The target is a bacterial DUF669 domain-containing protein.

Target sequence: MNVRAVFPSPWISCDDLGNRKFELVIKAVTVEQVHDRQTNQKVNKMVVSFAEAKKRFIVNKTQAFALAALCGSDETEQWIGKRIALRAGKAHNGKPTIVVEAAAVQAPAVHLDNGESAQ

Starting nanobody, numbered sequentially like the target: QVQLQESGGGLVQPGGSLRLSCAASGSIGGFDNMGWYRQDPGKGRELVALIDFDGETIYAGSVKGRFTISRDNAKNTVYLEMSSLKPEDTAVYYCNAIDLLGDLSFESFWGQGTQVTVSS

Predicted structure:
């Protein structure tokens, strides 16, 4: 029995992303208290949820500014419904981090997703 | 195979109302998320409204207070009540349904789209 499969994290990690780029629609942006059991402290974190994922994204300062730039607003209410991409990458210090990028430009009219092209 | 069928689009005067419907077939259960997207001429497809299986809703800022999304899980159908329509609401409206399969694994299904035109 895999222990992590029994107690899965609610947070997107670089391991979840692997070598893939995930295009996701922002469903909600909240500030949530996250309990650190090791220090027994509650810390407020910006959290983004997506229409296409069960896991949620804890956003650091660099990622928040990237989201603001990609979404065209510092107001998180304006991020709702925007499509962005996540991938695993490296921070300036060489540590793994989630990189927020622009989603691919979509063509107008008939644009096929899984549902249109699924077999 | 899942198929989504939209209905209720059409031509309406500014200030008018329309009700879009989207019925899903070929699915055993309900979807985790259902929603509506629209595509303006010359732009990409944008979210209009989303509703999860438990009935929690979100709306794009441009439609808040004017549009209402709802779903009927027994009929596997999602609705968009549109009121106080403006010319800028003119777009092709696409129904979307999402099944979440795993942490980042999902299936997404789209309808053919229905034209909404708001003009005098």
């Amino acid at each position: 029995m895999n222990v992590r499969a029994v107690f899965p994290s609610p947070w997107i990690s670089c391991d979840d992303l692997g070598n893939r780029k995930f295009e996701l629609v922002i469903k909600a942006v909240t500030v949530e208290q996250v309990h650190d059991r090791q220090t027994n402290q509650k810390v407020n974190k910006m959290v983004v949820s997506f229409a296409e994922a069960k896991k949620r994204f804890i956003v650091n300062k660099t990622q928040a500014f990237a989201l603001a730039a990609l979404c065209g607003s510092d107001e998180t209410e304006q991020w709702i419904g925007k499509r962005i991409a996540l991938r695993a990458g490296k921070a300036h210090n060489g540590k793994p981090t989630i990189v927020v990028e622009a989603a691919a430009v979509q063509a107008p009219a008939v644009h096929l997703d899984n549902g249109e092209s699924a077999q | 195979q899942v198929q989504l069928q939209e209905s209720g689009g059409g031509l309406v005067q500014p200030g008018g109302s329309l009700r879009l419907s989207c019925a899903a077939s070929g699915s055993i259960g309900g979807f985790d998320n259902m929603g509506w997207y629209r595509q303006d001429p010359g732009k990409g497809r944008e979210l209009v409204a989303l509703i999860d299986f438990d009935g929690e809703t979100i709306y794009a800022g441009s439609v808040k207070g004017r549009f209402t999304i709802s779903r009927d899980n027994a009929k596997n159908t999602v609705y968009l009540e549109m009121s106080s329509l403006k010319p800028e609401d003119t777009a092709v409206y696409y129904c979307n349904a999402i099944d979440l399969l795993g942490d980042l694994s999902f299936e997404s299904f789209w309808g053919q789209g229905t034209q909404v035109t708001v003009s005098s």

All structures and binding effects here are computed estimates, untested by experiment.

What do the binder mutations Leu50Pro and Tyr59Asp do in CDR2?

Prediction: Binding is reduced, and the starting design remains the incumbent. Leu50 lies against target Lys27, and Tyr59 grazes target Ile80. The variant has no reliable pose, perhaps because proline distorts the binder's strand.

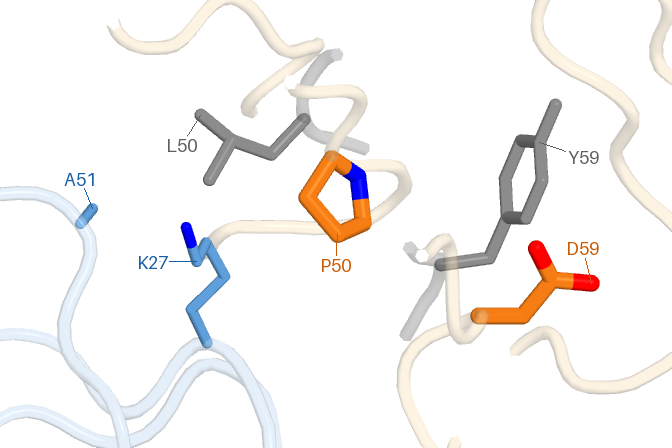
Leu50Pro and Tyr59Asp near target Lys27 and Ala51, with old side chains gray, new ones orange and target residues blue. In every panel, a dashed line is a polar contact in that particular model; the discussion ignores those that don't recur across predictions.

How does Ile58Val in CDR2 fare with Asp103Gly in CDR3?

Prediction: Computed binding goes up, giving a new incumbent. Val58 keeps target Lys27 but loses Ile80. Gly103 gives up a salt bridge to target Lys55 and a backbone bond to Lys54, but removes a negative charge beside Asp16. That relief may help, as may a new backbone bond from binder Phe106 to target Ala118.

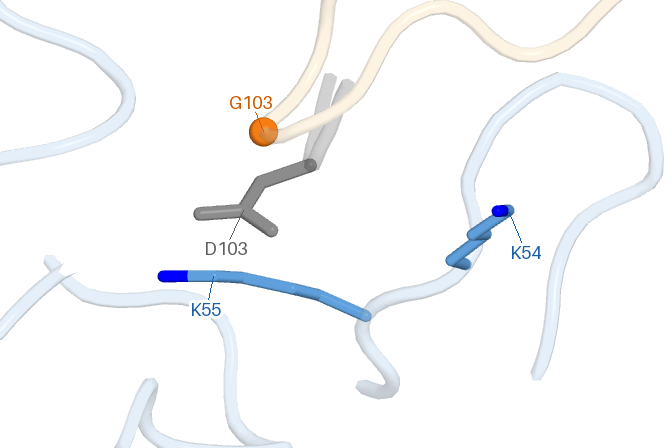
Asp103Gly with target Lys54 and Lys55.

What follows from Leu104Val, Phe106Leu and Phe109Asn in CDR3?

Prediction: A large loss, so the incumbent stays. Leu104 sits against target Ile12, Asp16, Leu17 and Phe22, a mostly hydrophobic patch. The phenylalanines cover target Glu52, Ala118 and Gly115. No dependable pose emerges, and shrinking all three side chains may remove too much nonpolar surface.

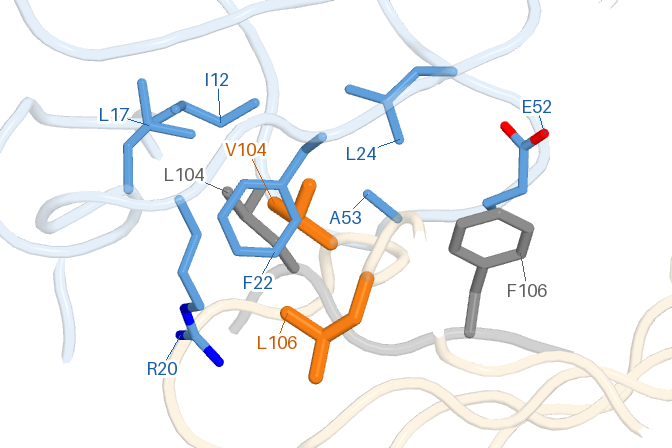
Leu104Val and Phe106Leu near target Ile12, Leu17, Phe22 and Glu52.

What happens with Ile98Met and Phe109Met in CDR3?

Prediction: The variant is expected to bind much more weakly and is dropped. Ile98 rests on target Ala51 and Phe109 on target Gly115. Methionine is nonpolar but more flexible, which might explain why the model finds no settled pose.

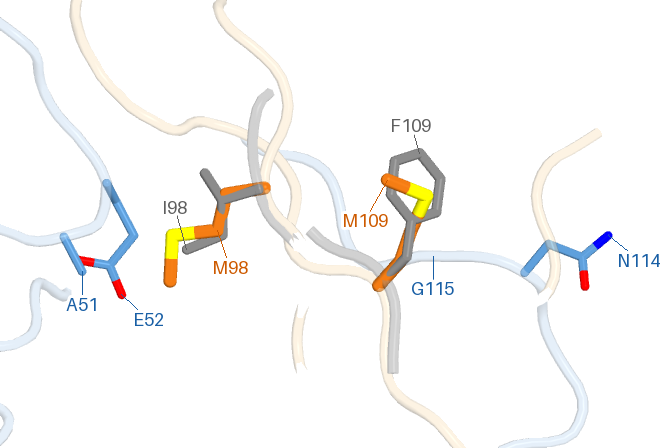
Ile98Met and Phe109Met overlaid on the incumbent's pose, near target Ala51 and Gly115.

What about Leu100Thr, Ser105Tyr and Ser108His, also in CDR3?

Prediction: Binding falls sharply, and the incumbent holds. Leu100 lies along target Glu52, Ala53 and Lys54, Ser105 brushes target Ala118, and Ser108 bonds to the target backbone at Glu116. Threonine may be too short for that first stretch, but the variant's pose is too uncertain to tell.

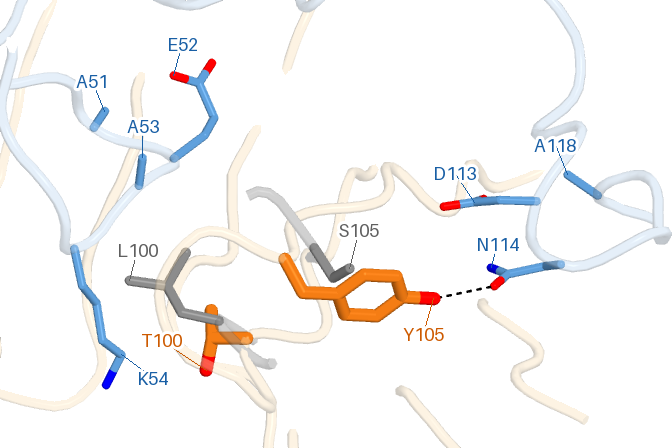
Leu100Thr and Ser105Tyr near target Glu52, Lys54 and Ala118.

How does the interface respond to Leu50Gln, Leu104Ile and Phe106His?

Prediction: The set is computed to be strongly unfavorable and is discarded. Polar groups replace the nonpolar side chains against target Lys27 and Glu52, while isoleucine changes the shape facing target Phe22. Poorer packing is plausible, though there is no trustworthy pose to inspect.

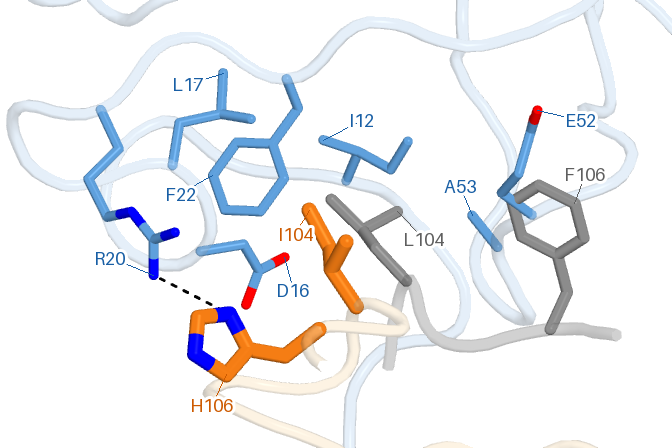
Leu104Ile and Phe106His near target Ile12, Phe22 and Glu52.

What is the effect of Ser105Arg and Glu107Arg in CDR3?

Prediction: A gain, and this variant becomes the incumbent. Arg107 packs against target Glu116, which Glu107 only skimmed. Position 105 trades a light touch on target Ala118 for one on Glu52. Positive charge probably suits these acidic neighbors, although no new salt bridge appears and binder Phe106 loses its backbone bond.

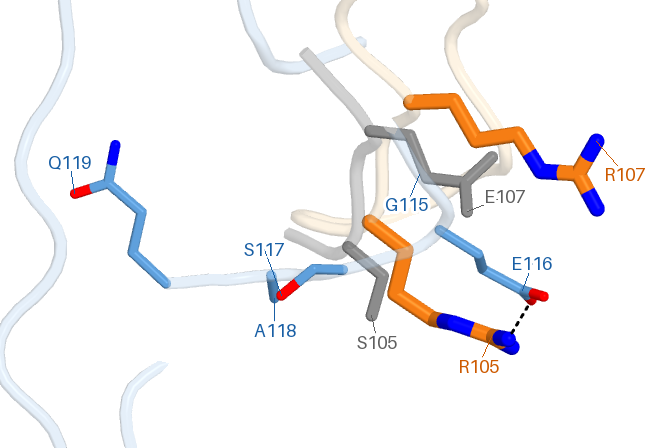
Glu107Arg and Ser105Arg beside target Gly115, Glu116 and Ser117.

Where do Gly103Ser and Ser108Thr lead?

Prediction: Computed binding goes down, and neither mutation is kept. Thr108 bonds to the backbone of target Gly115, which serine only brushed. Ser103, however, loses glycine's faint contact with target Ala53, Lys54 and Lys55. The loop may need glycine's flexibility here.

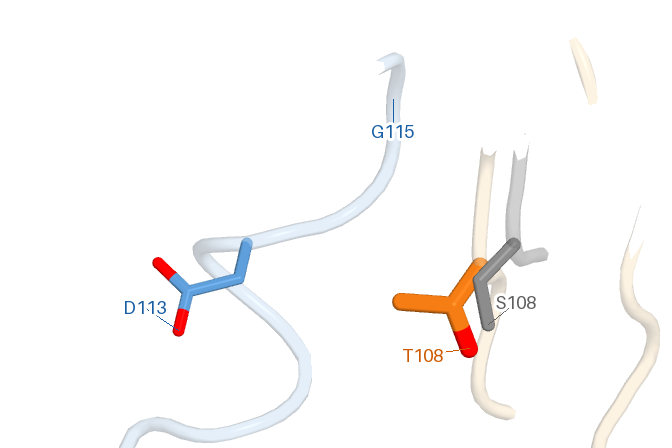
Ser108Thr with target Asp113 and Gly115.

What comes of Thr57Pro in CDR2 with Leu100Arg and Leu104Val?

Prediction: Binding is improved, and all three enter the incumbent. The pose shifts. Arg100 keeps leucine's packing and adds hydrogen bonds to the target backbone at Phe50, Ala51 and Ala53, plausibly outweighing its nearness to positive Lys27. Val104 stays on the hydrophobic patch, exchanging target Leu17 for Ala53, while position 57 still makes no lasting contact. Binder Asp52 gains a salt bridge to target Lys27, and Gly103 a backbone bond to target Lys55.

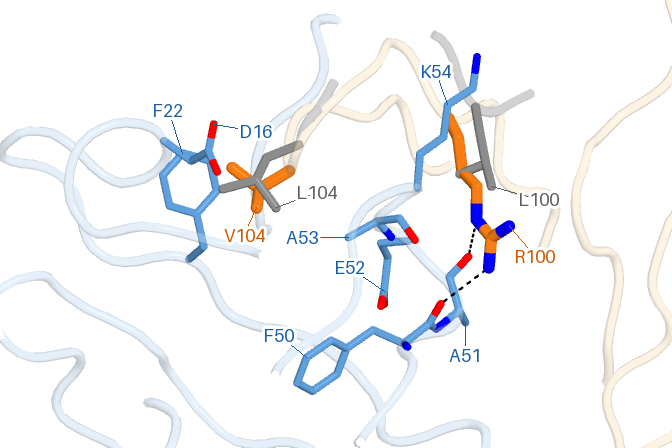
Leu100Arg and Leu104Val among target Phe22, Phe50, Ala51 and Ala53.

How do Phe106Arg and Arg107Tyr perform?

Prediction: A steep loss leaves the incumbent in place. Phe106 now packs among target Leu24, Glu52, Glu116 and Ser117, and Arg107 rests on target Gly115. The variant has no reliable pose, suggesting that the order of ring and charge matters.

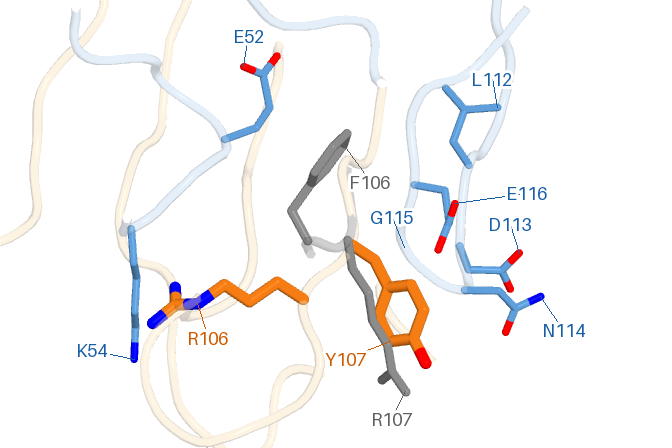
Phe106Arg and Arg107Tyr overlaid on the incumbent's pose, near target Glu52, Gly115 and Glu116.

What do Asn33Val in CDR1, Arg107Glu and Ser108Asp bring?

Prediction: Binding is greatly reduced, so they are set aside. Valine cannot make Asn33's side-chain hydrogen bonds to target Lys27 and Ala51. The new carboxylates could be repelled by target Asp113 and Glu116, though no convincing pose confirms this.

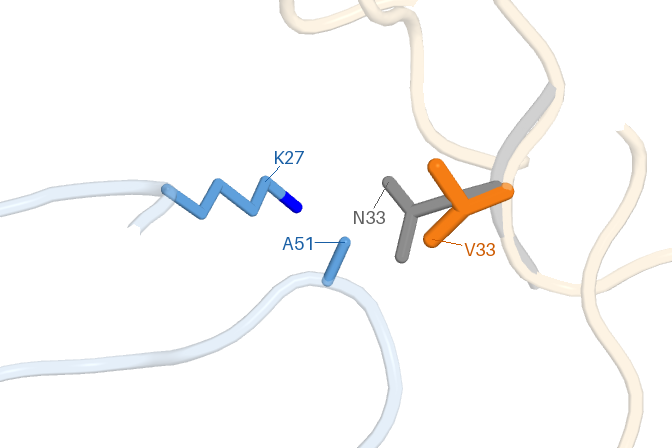
Asn33Val overlaid on the incumbent's pose, with target Lys27 and Ala51.

How do Leu50Ile, Val58Pro and Gly103Arg compare with the incumbent?

Prediction: They are computed to be highly unfavorable and are not adopted. Arg103 retains glycine's backbone bonds and adds a salt bridge to target Asp16. But the pose moves, both CDR2 positions loosen from target Lys27, and binder Asn33 and Arg100 lose hydrogen bonds. These losses seem to outweigh the salt bridge.

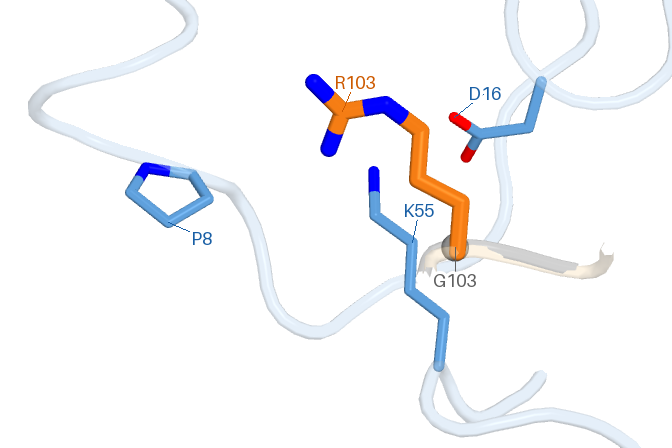
Gly103Arg with target Asp16 and Lys55.

What happens when Gly29Phe and Asn33Val in CDR1 join Ser108Gln?

Prediction: The variant is expected to bind more tightly and takes over as incumbent. Where Ser108 skimmed target Leu112 and Asp113, Gln108 bonds to the backbone of Gly115. Val33 gives up asparagine's hydrogen bonds, and Phe29, like glycine, makes no stable contact. In the shifted pose, binder Gln39, Leu50 and Leu101 gain packing on target Pro108, Val25 and Glu116, respectively. No single mutation can be credited, but Val33 is evidently tolerable in this company.

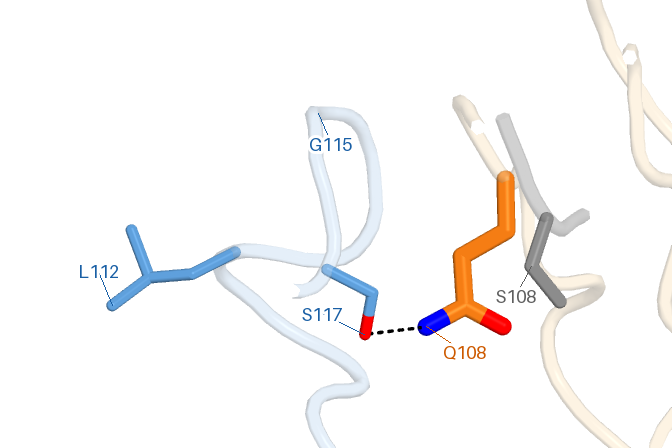
Ser108Gln with target Leu112, Gly115 and Ser117.

What results from Val58Ile, Val104Ile and Gln108Arg?

Prediction: Binding is reduced, and the incumbent stands. Position 58 moves from target Ile80 to Lys27, and position 104 trades target Leu17 for Leu24. Arg108 keeps the backbone bond and adds a salt bridge to target Glu52. These contacts do not clearly explain the loss.

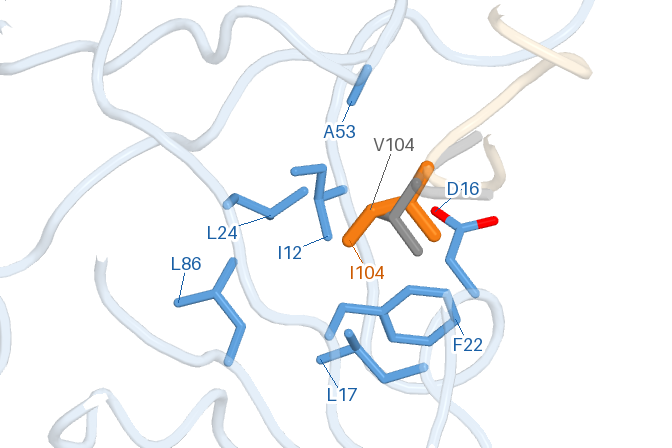
Val104Ile among target Ile12, Leu17, Phe22 and Leu24.

What do Tyr59Asn, Arg105Pro and Arg107Ser change?

Prediction: Computed binding drops steeply, and the variant is rejected. Tyr59 only grazes target Ile80 and Gly81, but Arg105 now packs on target Phe22 and pairs with Glu116, while Arg107 covers Gly115. No firm pose remains, possibly because the loop loses both charges and is constrained by proline.

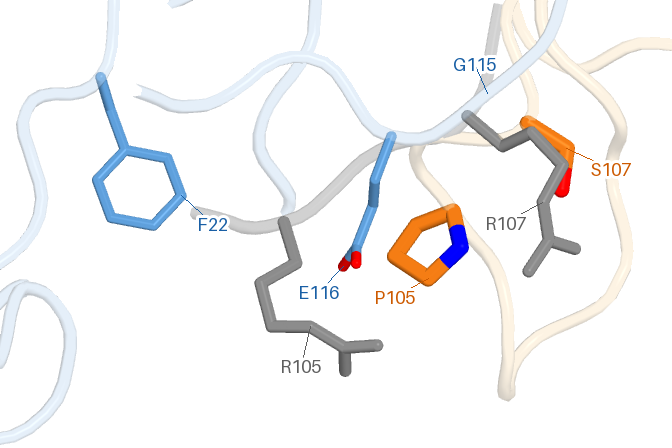
Arg105Pro and Arg107Ser overlaid on the incumbent's pose, near target Phe22, Gly115 and Glu116.

How does Tyr59Glu work with Gly103Ala and Phe106Trp?

Prediction: The variant is expected to bind more weakly and is not retained. Glu59 loses tyrosine's light contact, while Ala103 keeps its backbone bonds and adds packing on target Asp16 and Lys55. Trp106 leaves target Leu24 and Ser117 for Gln119. The packing recently gained by binder Gln39, Leu50 and Leu101 disappears, so the extra bulk may disturb the wider fit.

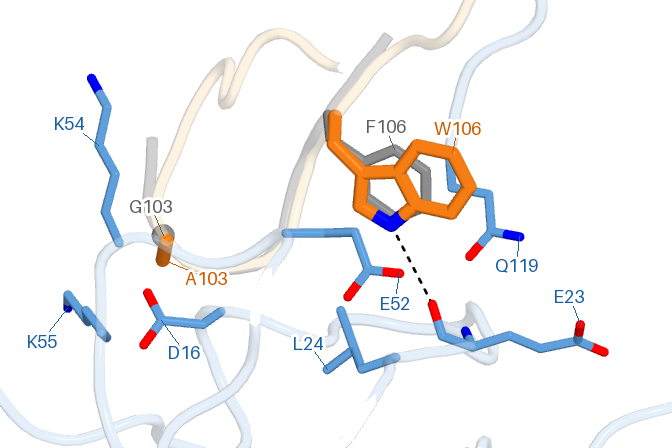
Phe106Trp and Gly103Ala near target Asp16, Leu24, Lys55 and Gln119.

What is the outcome of Val58Tyr, Phe106Arg and Arg107Ile?

Prediction: A large loss, with no change of incumbent. Tyrosine adds bulk where Val58 meets target Ile80, arginine replaces the ring against target Leu24, and position 107 loses its charge beside target Gly115. As with the earlier variant that changed both CDR3 positions, no credible pose emerges.

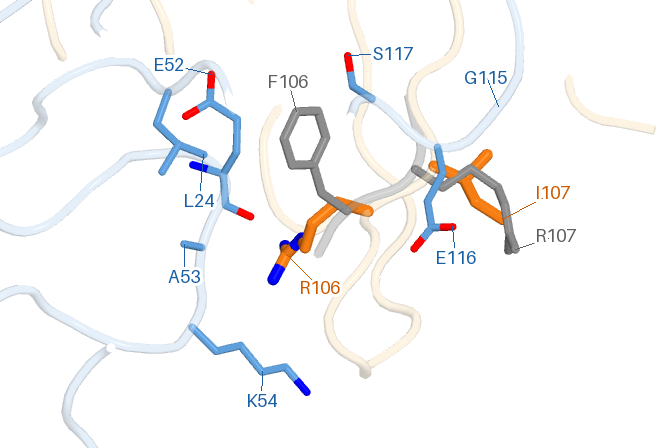
Phe106Arg and Arg107Ile overlaid on the incumbent's pose, near target Leu24, Glu52 and Gly115.

The best design overall carries Gly29Phe, Asn33Val, Thr57Pro, Ile58Val, Leu100Arg, Asp103Gly, Leu104Val, Ser105Arg, Glu107Arg and Ser108Gln. It is predicted to bind far more tightly than the starting nanobody, with a confidently modeled interface.

Final sequence: QVQLQESGGGLVQPGGSLRLSCAASGSIFGFDVMGWYRQDPGKGRELVALIDFDGEPVYAGSVKGRFTISRDNAKNTVYLEMSSLKPEDTAVYYCNAIDRLGGVRFRQFWGQGTQVTVSS

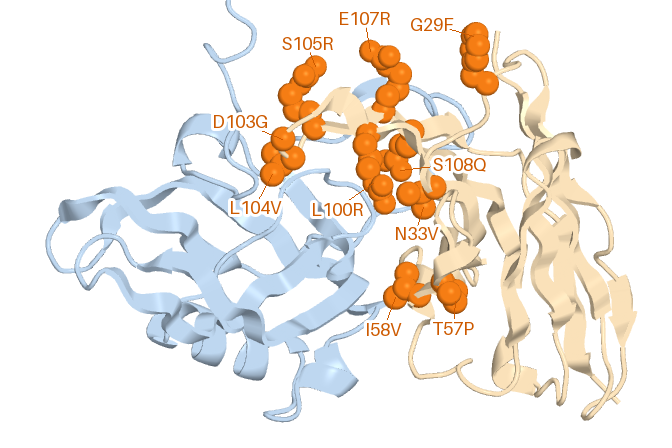
The final complex, with the target pale blue, the binder pale orange and side chains that differ from the start as orange spheres.

The predictions favor a binder whose CDR3 carries most of the interface. They favor arginine at 100 to reach the target backbone at Ala51, glycine at 103 against target Lys54 and Lys55, and a compact aliphatic residue at 104 on target Ile12, Leu17 and Phe22. Phenylalanine suits 106, against target Leu24 and Glu52. Arginines at 105 and 107 complement the region around target Glu116, and Gln108 pairs with the backbone of target Gly115. In CDR2, nonpolar Leu50 and Val58 cover target Val25 and Ile80, while acidic Asp52 pairs with target Lys27.

The predictions argue against replacing binder Leu50, Gly103, Phe106 or Arg107, against acidic residues at 107 and 108, and against adding a salt bridge at the expense of surrounding packing. Because every variant combines mutations, these preferences are inferences and may depend on the neighboring residues.